Student: How does a nanobody grip a helical surface where greasy side chains lie among charged ones? The target is an ENTH domain-containing protein from Glycine subgen. Soja.

Target sequence: MASKMEFKIVKAMSHNDDPTNDKYIREILNLMSHSRGYIHACVTAVSKQLGKTRDWIVALKALMFVHRLMNEGPPLFQEEILYATR

Starting nanobody: QVQLVETGGGLVQAGGSLRLSCAASGSTSSIRATGWFRQAPGKEREFVATINSDDGSTYYADSVKGRFTISRDNGKNMVYLQMHSLKPEDTAIYYCAALPRNYRAALAGSGYWGQGTQVTVSS

Here is the predicted structure of the unmutated complex.
Amino acid sequence: MASKMEFKIVKAMSHNDDPTNDKYIREILNLMSHSRGYIHACVTAVSKQLGKTRDWIVALKALMFVHRLMNEGPPLFQEEILYATR
Amino acid sequence: QVQLVETGGGLVQAGGSLRLSCAASGSTSSIRATGWFRQAPGKEREFVATINSDDGSTYYADSVKGRFTISRDNGKNMVYLQMHSLKPEDTAIYYCAALPRNYRAALAGSGYWGQGTQVTVSS
Repeated sequence: MASKMEFKIVKAMSHNDDPTNDKYIREILNLMSHSRGYIHACVTAVSKQLGKTRDWIVALKALMFVHRLMNEGPPLFQEEILYATR
Repeated sequence: QVQLVETGGGLVQAGGSLRLSCAASGSTSSIRATGWFRQAPGKEREFVATINSDDGSTYYADSVKGRFTISRDNGKNMVYLQMHSLKPEDTAIYYCAALPRNYRAALAGSGYWGQGTQVTVSS
């Protein structure tokens, strides 16, 4: 669960303007629609990547990625993100 | 908090030019980079261009390289997107976004996105 999600998050947040980034975003959304465990894994992986990245282009693209997950993901994702930023 | 307001959108013919502006207010010294994103009807929001607040470095999506130029005026807390050789495919709502130096603030709030400005390119 967690390692599968982390792989997709790393790929979705890549520096390059790669069309396959959207594929991973869609897969992440699909996984989160199936269980709360995937939602928690996603929030954990995103927070980890943003905490580690020194690439400001990756960090900026991550804003779009999180914004999309907030709008298109399950409602519980928003709650988990807010809790993780306390 | 940072507030962002986009202006400069409108209707323009293919081949034309337009300049978008992003005005930042509030805690603007906390901004590490400013970027432009766009969203066409029925499509995902996509990255367009970004500029680093510290050194002015820029980075562009492949689809706009050579046609769009991002620039800044730090004295006025403004970031601009100069668009040339516009195509119908550039039609979208254009959003500016600010990357804070504290990435956790970015996760917490939608206050780092503008409300968008419409660009329509007619053939």

Tutor: It has to cover nonpolar surface without stranding charges away from water. Initially, its binding loops (CDRs) meet target Leu50, Trp56 and Leu60, while its framework reaches target Met64 and Arg68. Numbering is sequential along each chain, with no antibody scheme. All structures and binding effects here are computed, so experiments might disagree.

Student: What comes of the first step, R32S+G35E+N52H, in CDR1 and CDR2?

Tutor: It is predicted to impair binding greatly. Originally, binder Asn52 rests against target Trp56, while binder Arg32 and Gly35 graze target Trp56 and Leu60, respectively. The variant cannot be placed reliably. A glutamate near leucine may be costly, but no mutation is isolated.

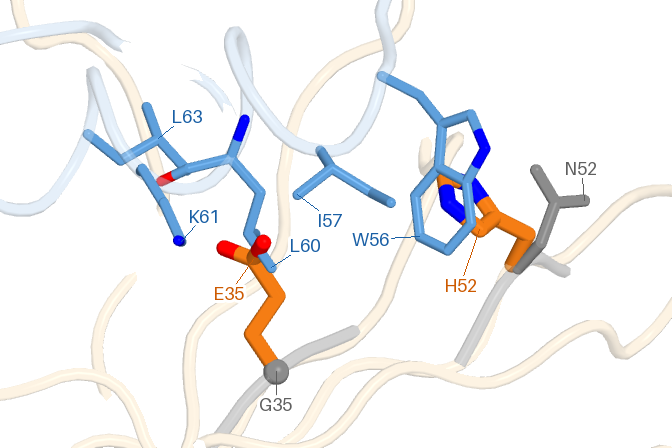
N52H and G35E are overlaid on the earlier pose near target Trp56 and Leu60, with old side chains gray, new ones orange and target residues blue. Only one of the repeated predictions is pictured each time, with dashes for its possible hydrogen bonds; the text follows the consensus of the predictions, so the two can differ.

Student: And T50R+I51L+Y59F, in CDR2?

Tutor: This is predicted to impair binding. Beforehand, binder Thr50 contacts target Trp56 and Leu60, binder Ile51 skims that tryptophan, and binder Tyr59 meets target His15 and Ile57. The new arrangement is uncertain, though arginine may suit threonine's nonpolar surroundings poorly.

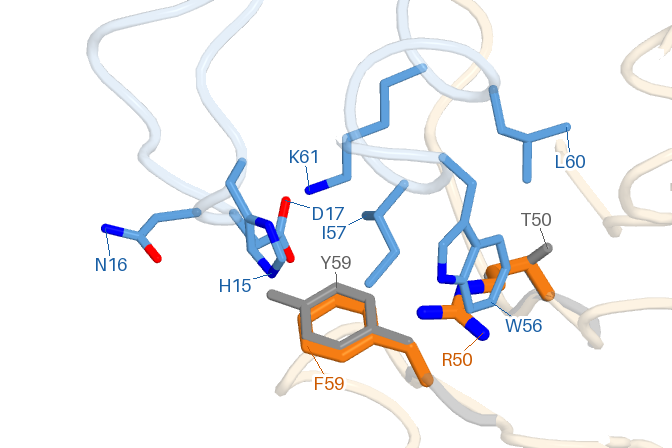
Y59F and T50R are overlaid on the earlier pose near target His15, Trp56, Ile57 and Leu60.

Student: What about N52Y alone?

Tutor: Tyrosine is predicted to impair binding severely. No dependable pose emerges, perhaps because the ring cannot fit where asparagine meets target Trp56.

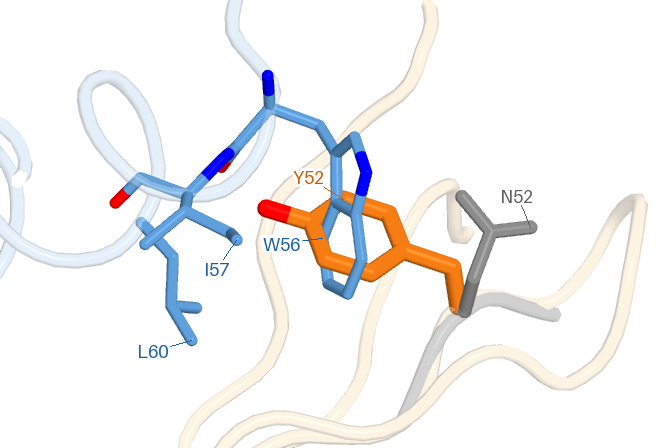
N52Y is overlaid on the earlier pose beside target Trp56, Ile57 and Leu60.

Student: How does I51A fare?

Tutor: It is predicted to improve binding and becomes the running best. Both isoleucine and the smaller alanine only graze target Trp56, so the contacts leave the gain unexplained.

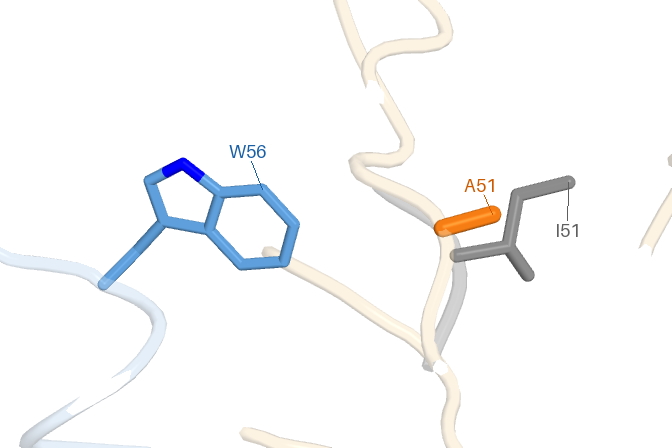
I51A is shown beside target Trp56.

Student: On that background, what does Y59L+Y103P+L107R do?

Tutor: The trio is predicted to impair binding sharply. In the running best, binder Tyr59 hydrogen-bonds to the backbone of target His15. In CDR3, Tyr103 covers target Leu50, Thr53, Trp56 and Ala59, and the loop's Leu107 lies among target Val46, Leu50 and Ile81. The variant has no trustworthy placement. Proline might distort the loop, or arginine might bring charge into a greasy patch.

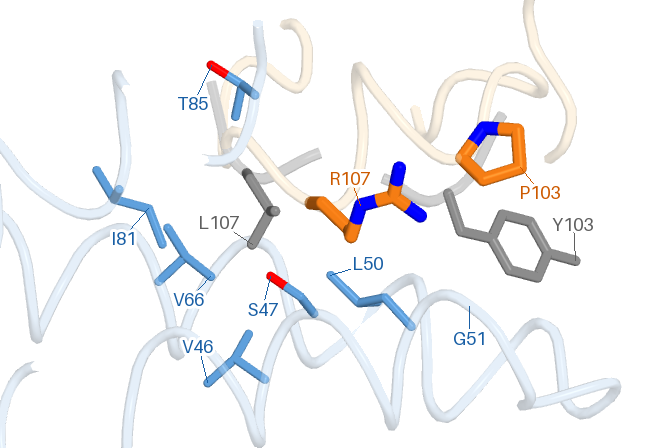
L107R and Y103P are overlaid on the earlier pose near target Val46, Leu50 and Ile81.

Student: And R32W+Y103L+A105L?

Tutor: These too are predicted to impair binding greatly, leaving the pose unresolved. Binder Arg32 had little contact and Ala105 nothing steady, so losing the Tyr103 ring is a plausible cause, although the added bulk could also matter.

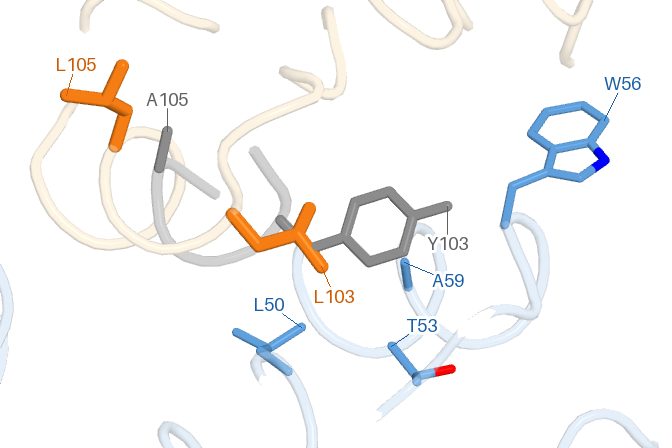
Y103L and A105L are shown with target Leu50, Thr53, Trp56 and Ala59.

Student: What happens with A106V, in CDR3?

Tutor: This mutation is predicted to improve binding and joins I51A in the running best. Alanine reaches only target Leu63, whereas valine also meets target Leu50 and Ala62. Its two extra methyl groups probably fill a hydrophobic hollow.

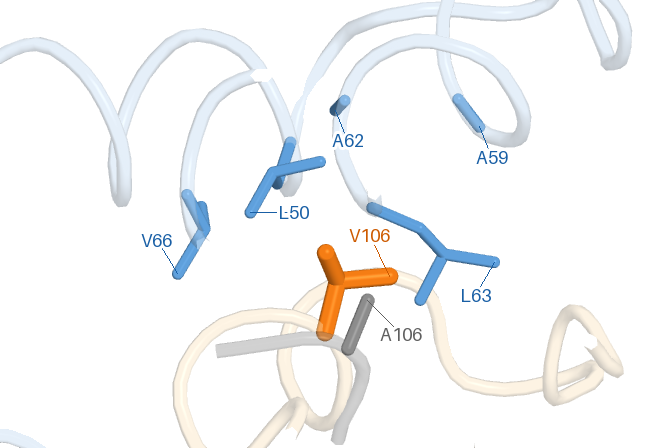
A106V is shown among target Leu50, Ala62 and Leu63.

Student: What about R32K+T34Y+A51I, which changes CDR1 and restores binder Ile51?

Tutor: Together they are predicted to improve binding, and all three carry forward alongside A106V. Binder positions 32 and 51 still just brush target Trp56, and neither threonine nor tyrosine at 34 makes a lasting contact. The interface offers no explanation, and no single mutation earns the credit.

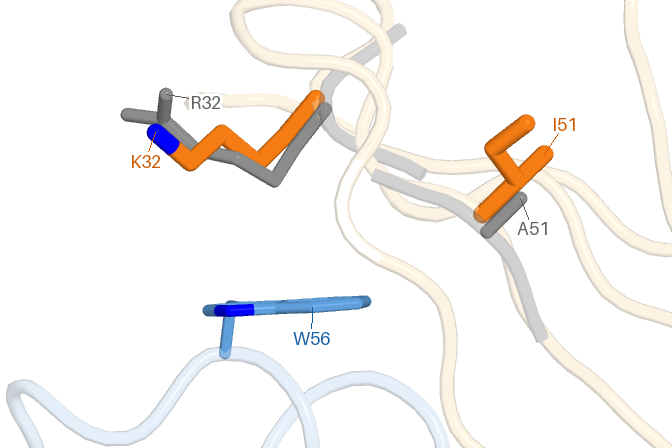
R32K and A51I are shown near target Trp56.

Student: How does T50Y compare?

Tutor: It is predicted to impair binding greatly. Tyrosine keeps threonine's contacts with target Trp56 and Leu60 and adds target Ile57, while binder Arg104 gains target Leu50. More contact need not mean a better fit, and the ring may crowd this spot.

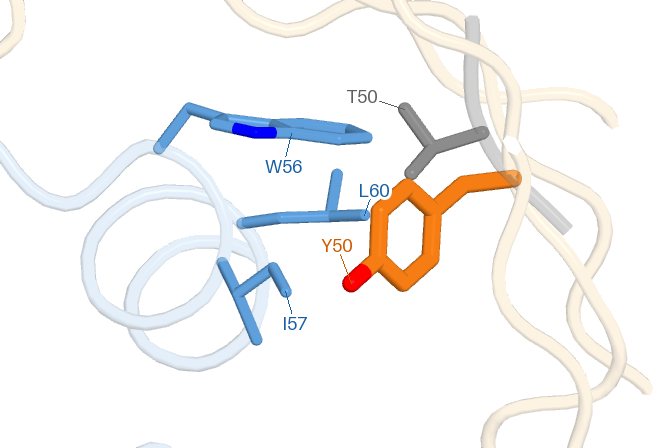
T50Y is shown against target Trp56, Ile57 and Leu60.

Student: And Y103K?

Tutor: Lysine is predicted to impair binding. It hydrogen-bonds to the backbone of target Leu50 and Thr53 but gives up tyrosine's packing against target Thr53, Trp56 and Ala59. Binder Arg45 also loses target His67. The new bonds apparently cannot replace a broad aromatic face.

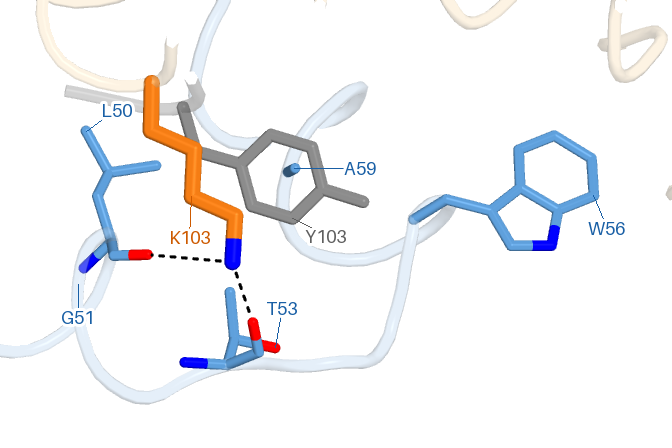
Y103K is shown with target Leu50, Thr53, Trp56 and Ala59.

Student: What does T50N do?

Tutor: This step is predicted to impair binding severely. Asparagine still touches target Trp56 and Leu60, but binder Phe47 loses that leucine and binder Arg104 loses target Gly51. Since tyrosine also fares badly, the position seems to need threonine's compact, partly nonpolar shape.

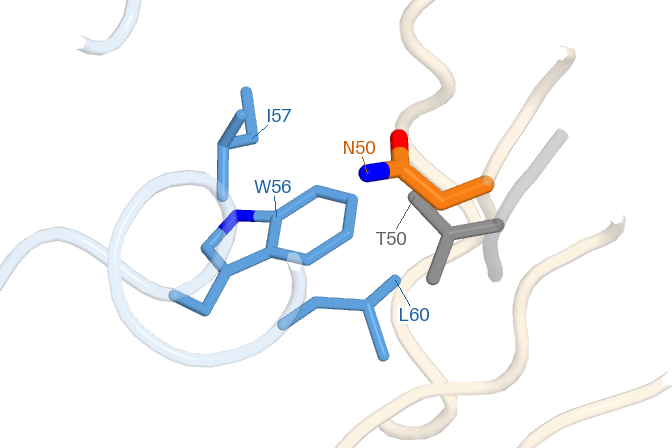
T50N is shown beside target Trp56, Ile57 and Leu60.

Student: And N52I?

Tutor: Isoleucine is predicted to impair binding greatly. It lies against target Trp56 as asparagine does, but binder Ala33 loses that ring, binder Tyr59 gains it, and binder Glu44 approaches the like-charged target Asp22. The branched, greasy side chain may shift how the nanobody sits.

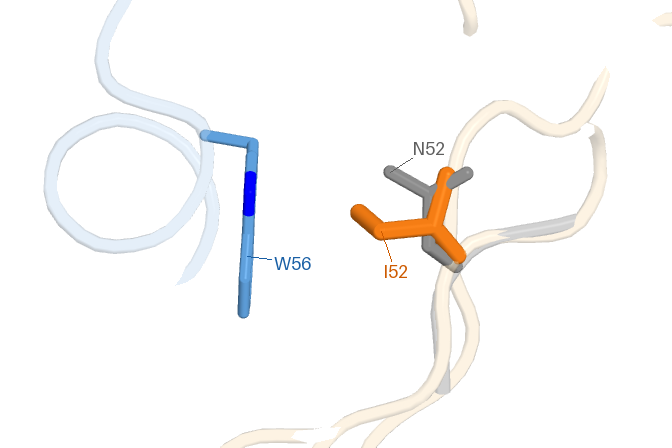
N52I is shown next to target Trp56.

Student: What about S57G, in CDR2?

Tutor: Predicted binding is essentially unchanged, so the running best keeps serine. With or without its small polar side chain, this position hardly reaches target Trp56.

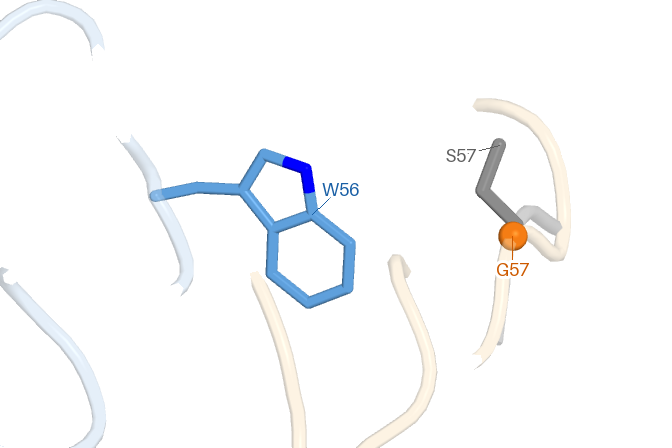
S57G is shown near target Trp56.

Student: How does N52Y behave in the current running best?

Tutor: Again it is predicted to impair binding severely. Asparagine's contact with target Trp56 gives way to an uncertain pose, suggesting that the intervening mutations make no room for a ring.

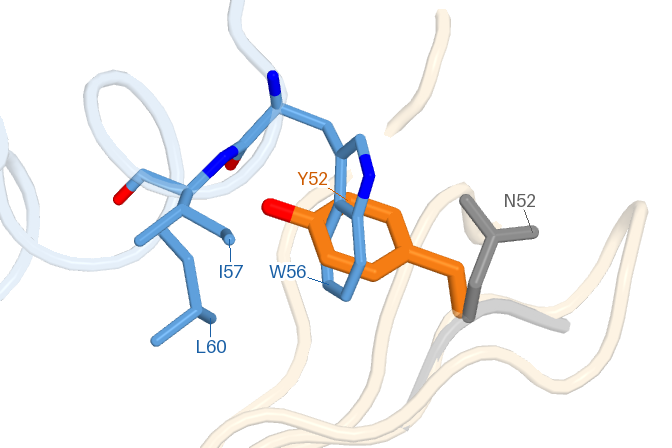
N52Y is overlaid on the running best's pose near target Trp56, Ile57 and Leu60.

Student: And Y103N?

Tutor: The swap is predicted to impair binding. Asparagine touches target Leu50 and hydrogen-bonds to its backbone, but no longer covers target Thr53, Trp56 or Ala59. Binder Leu107 also loses target Ser47. As with lysine, a polar bond seems a poor trade for the ring.

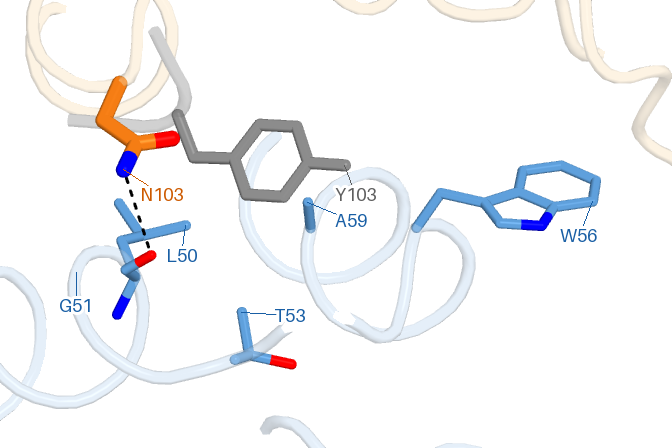
Y103N is shown with target Leu50, Thr53, Trp56 and Ala59.

Student: What follows from Y59S?

Tutor: Binding is predicted to stay about level, and tyrosine is retained. Serine keeps target Ile57 but loses target His15, while binder Asp62 no longer sits close to target Asp17. Reduced repulsion might offset the lost packing.

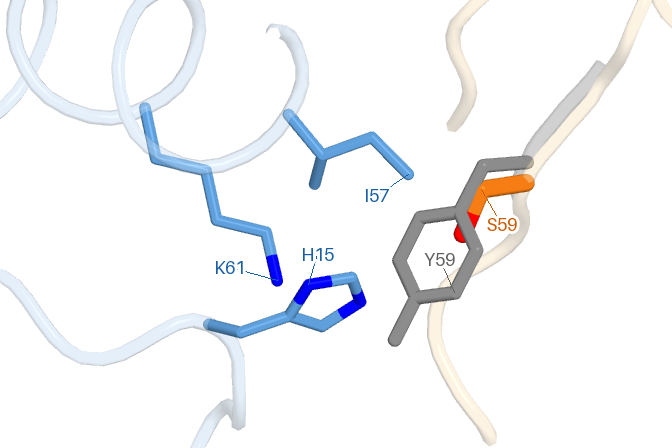
Y59S is shown with target His15, Ile57 and Lys61.

Student: Which design is best overall?

Tutor: The one carrying R32K+T34Y+A106V, with Ile51 restored. It is predicted to improve binding greatly over the start, and its interface is modelled with confidence.

Final nanobody: QVQLVETGGGLVQAGGSLRLSCAASGSTSSIKAYGWFRQAPGKEREFVATINSDDGSTYYADSVKGRFTISRDNGKNMVYLQMHSLKPEDTAIYYCAALPRNYRAVLAGSGYWGQGTQVTVSS

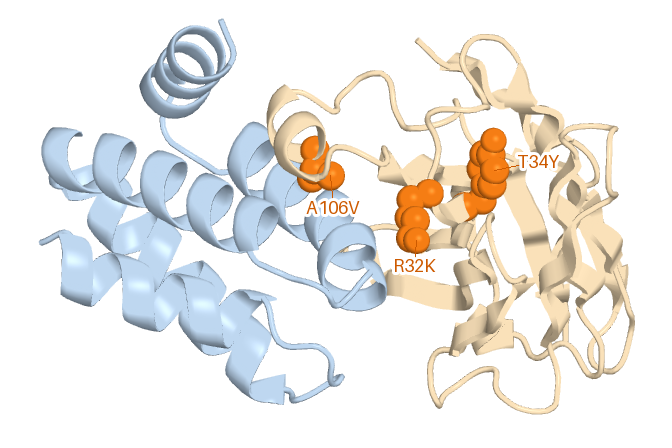
The final complex shows the target in pale blue and the binder in pale orange, with side chains that differ from the start as orange spheres.

Student: So what does this target want from a binder?

Tutor: The predictions favor closely fitted, largely nonpolar cover. Binder Ala33, Thr50, Asn52, Leu99 and Tyr103 surround target Trp56, with compact threonine preferred at 50, small polar asparagine at 52 and an aromatic ring at 103. Valine suits binder position 106, beside target Leu50 and Leu63.

In the modelled complex, binder Leu107 and framework Phe37, Phe47 and Trp113 extend the hydrophobic surface. Binder Arg104 hydrogen-bonds to target Ser47, and binder Glu44 forms a salt bridge with target Arg68, though none of these residues is varied alone. Binder positions 57 and 59 appear to tolerate smaller residues.

The predictions argue against bulk or extra polarity at binder position 50, large or greasy side chains at 52, and exchanging the ring at 103 for backbone hydrogen bonds.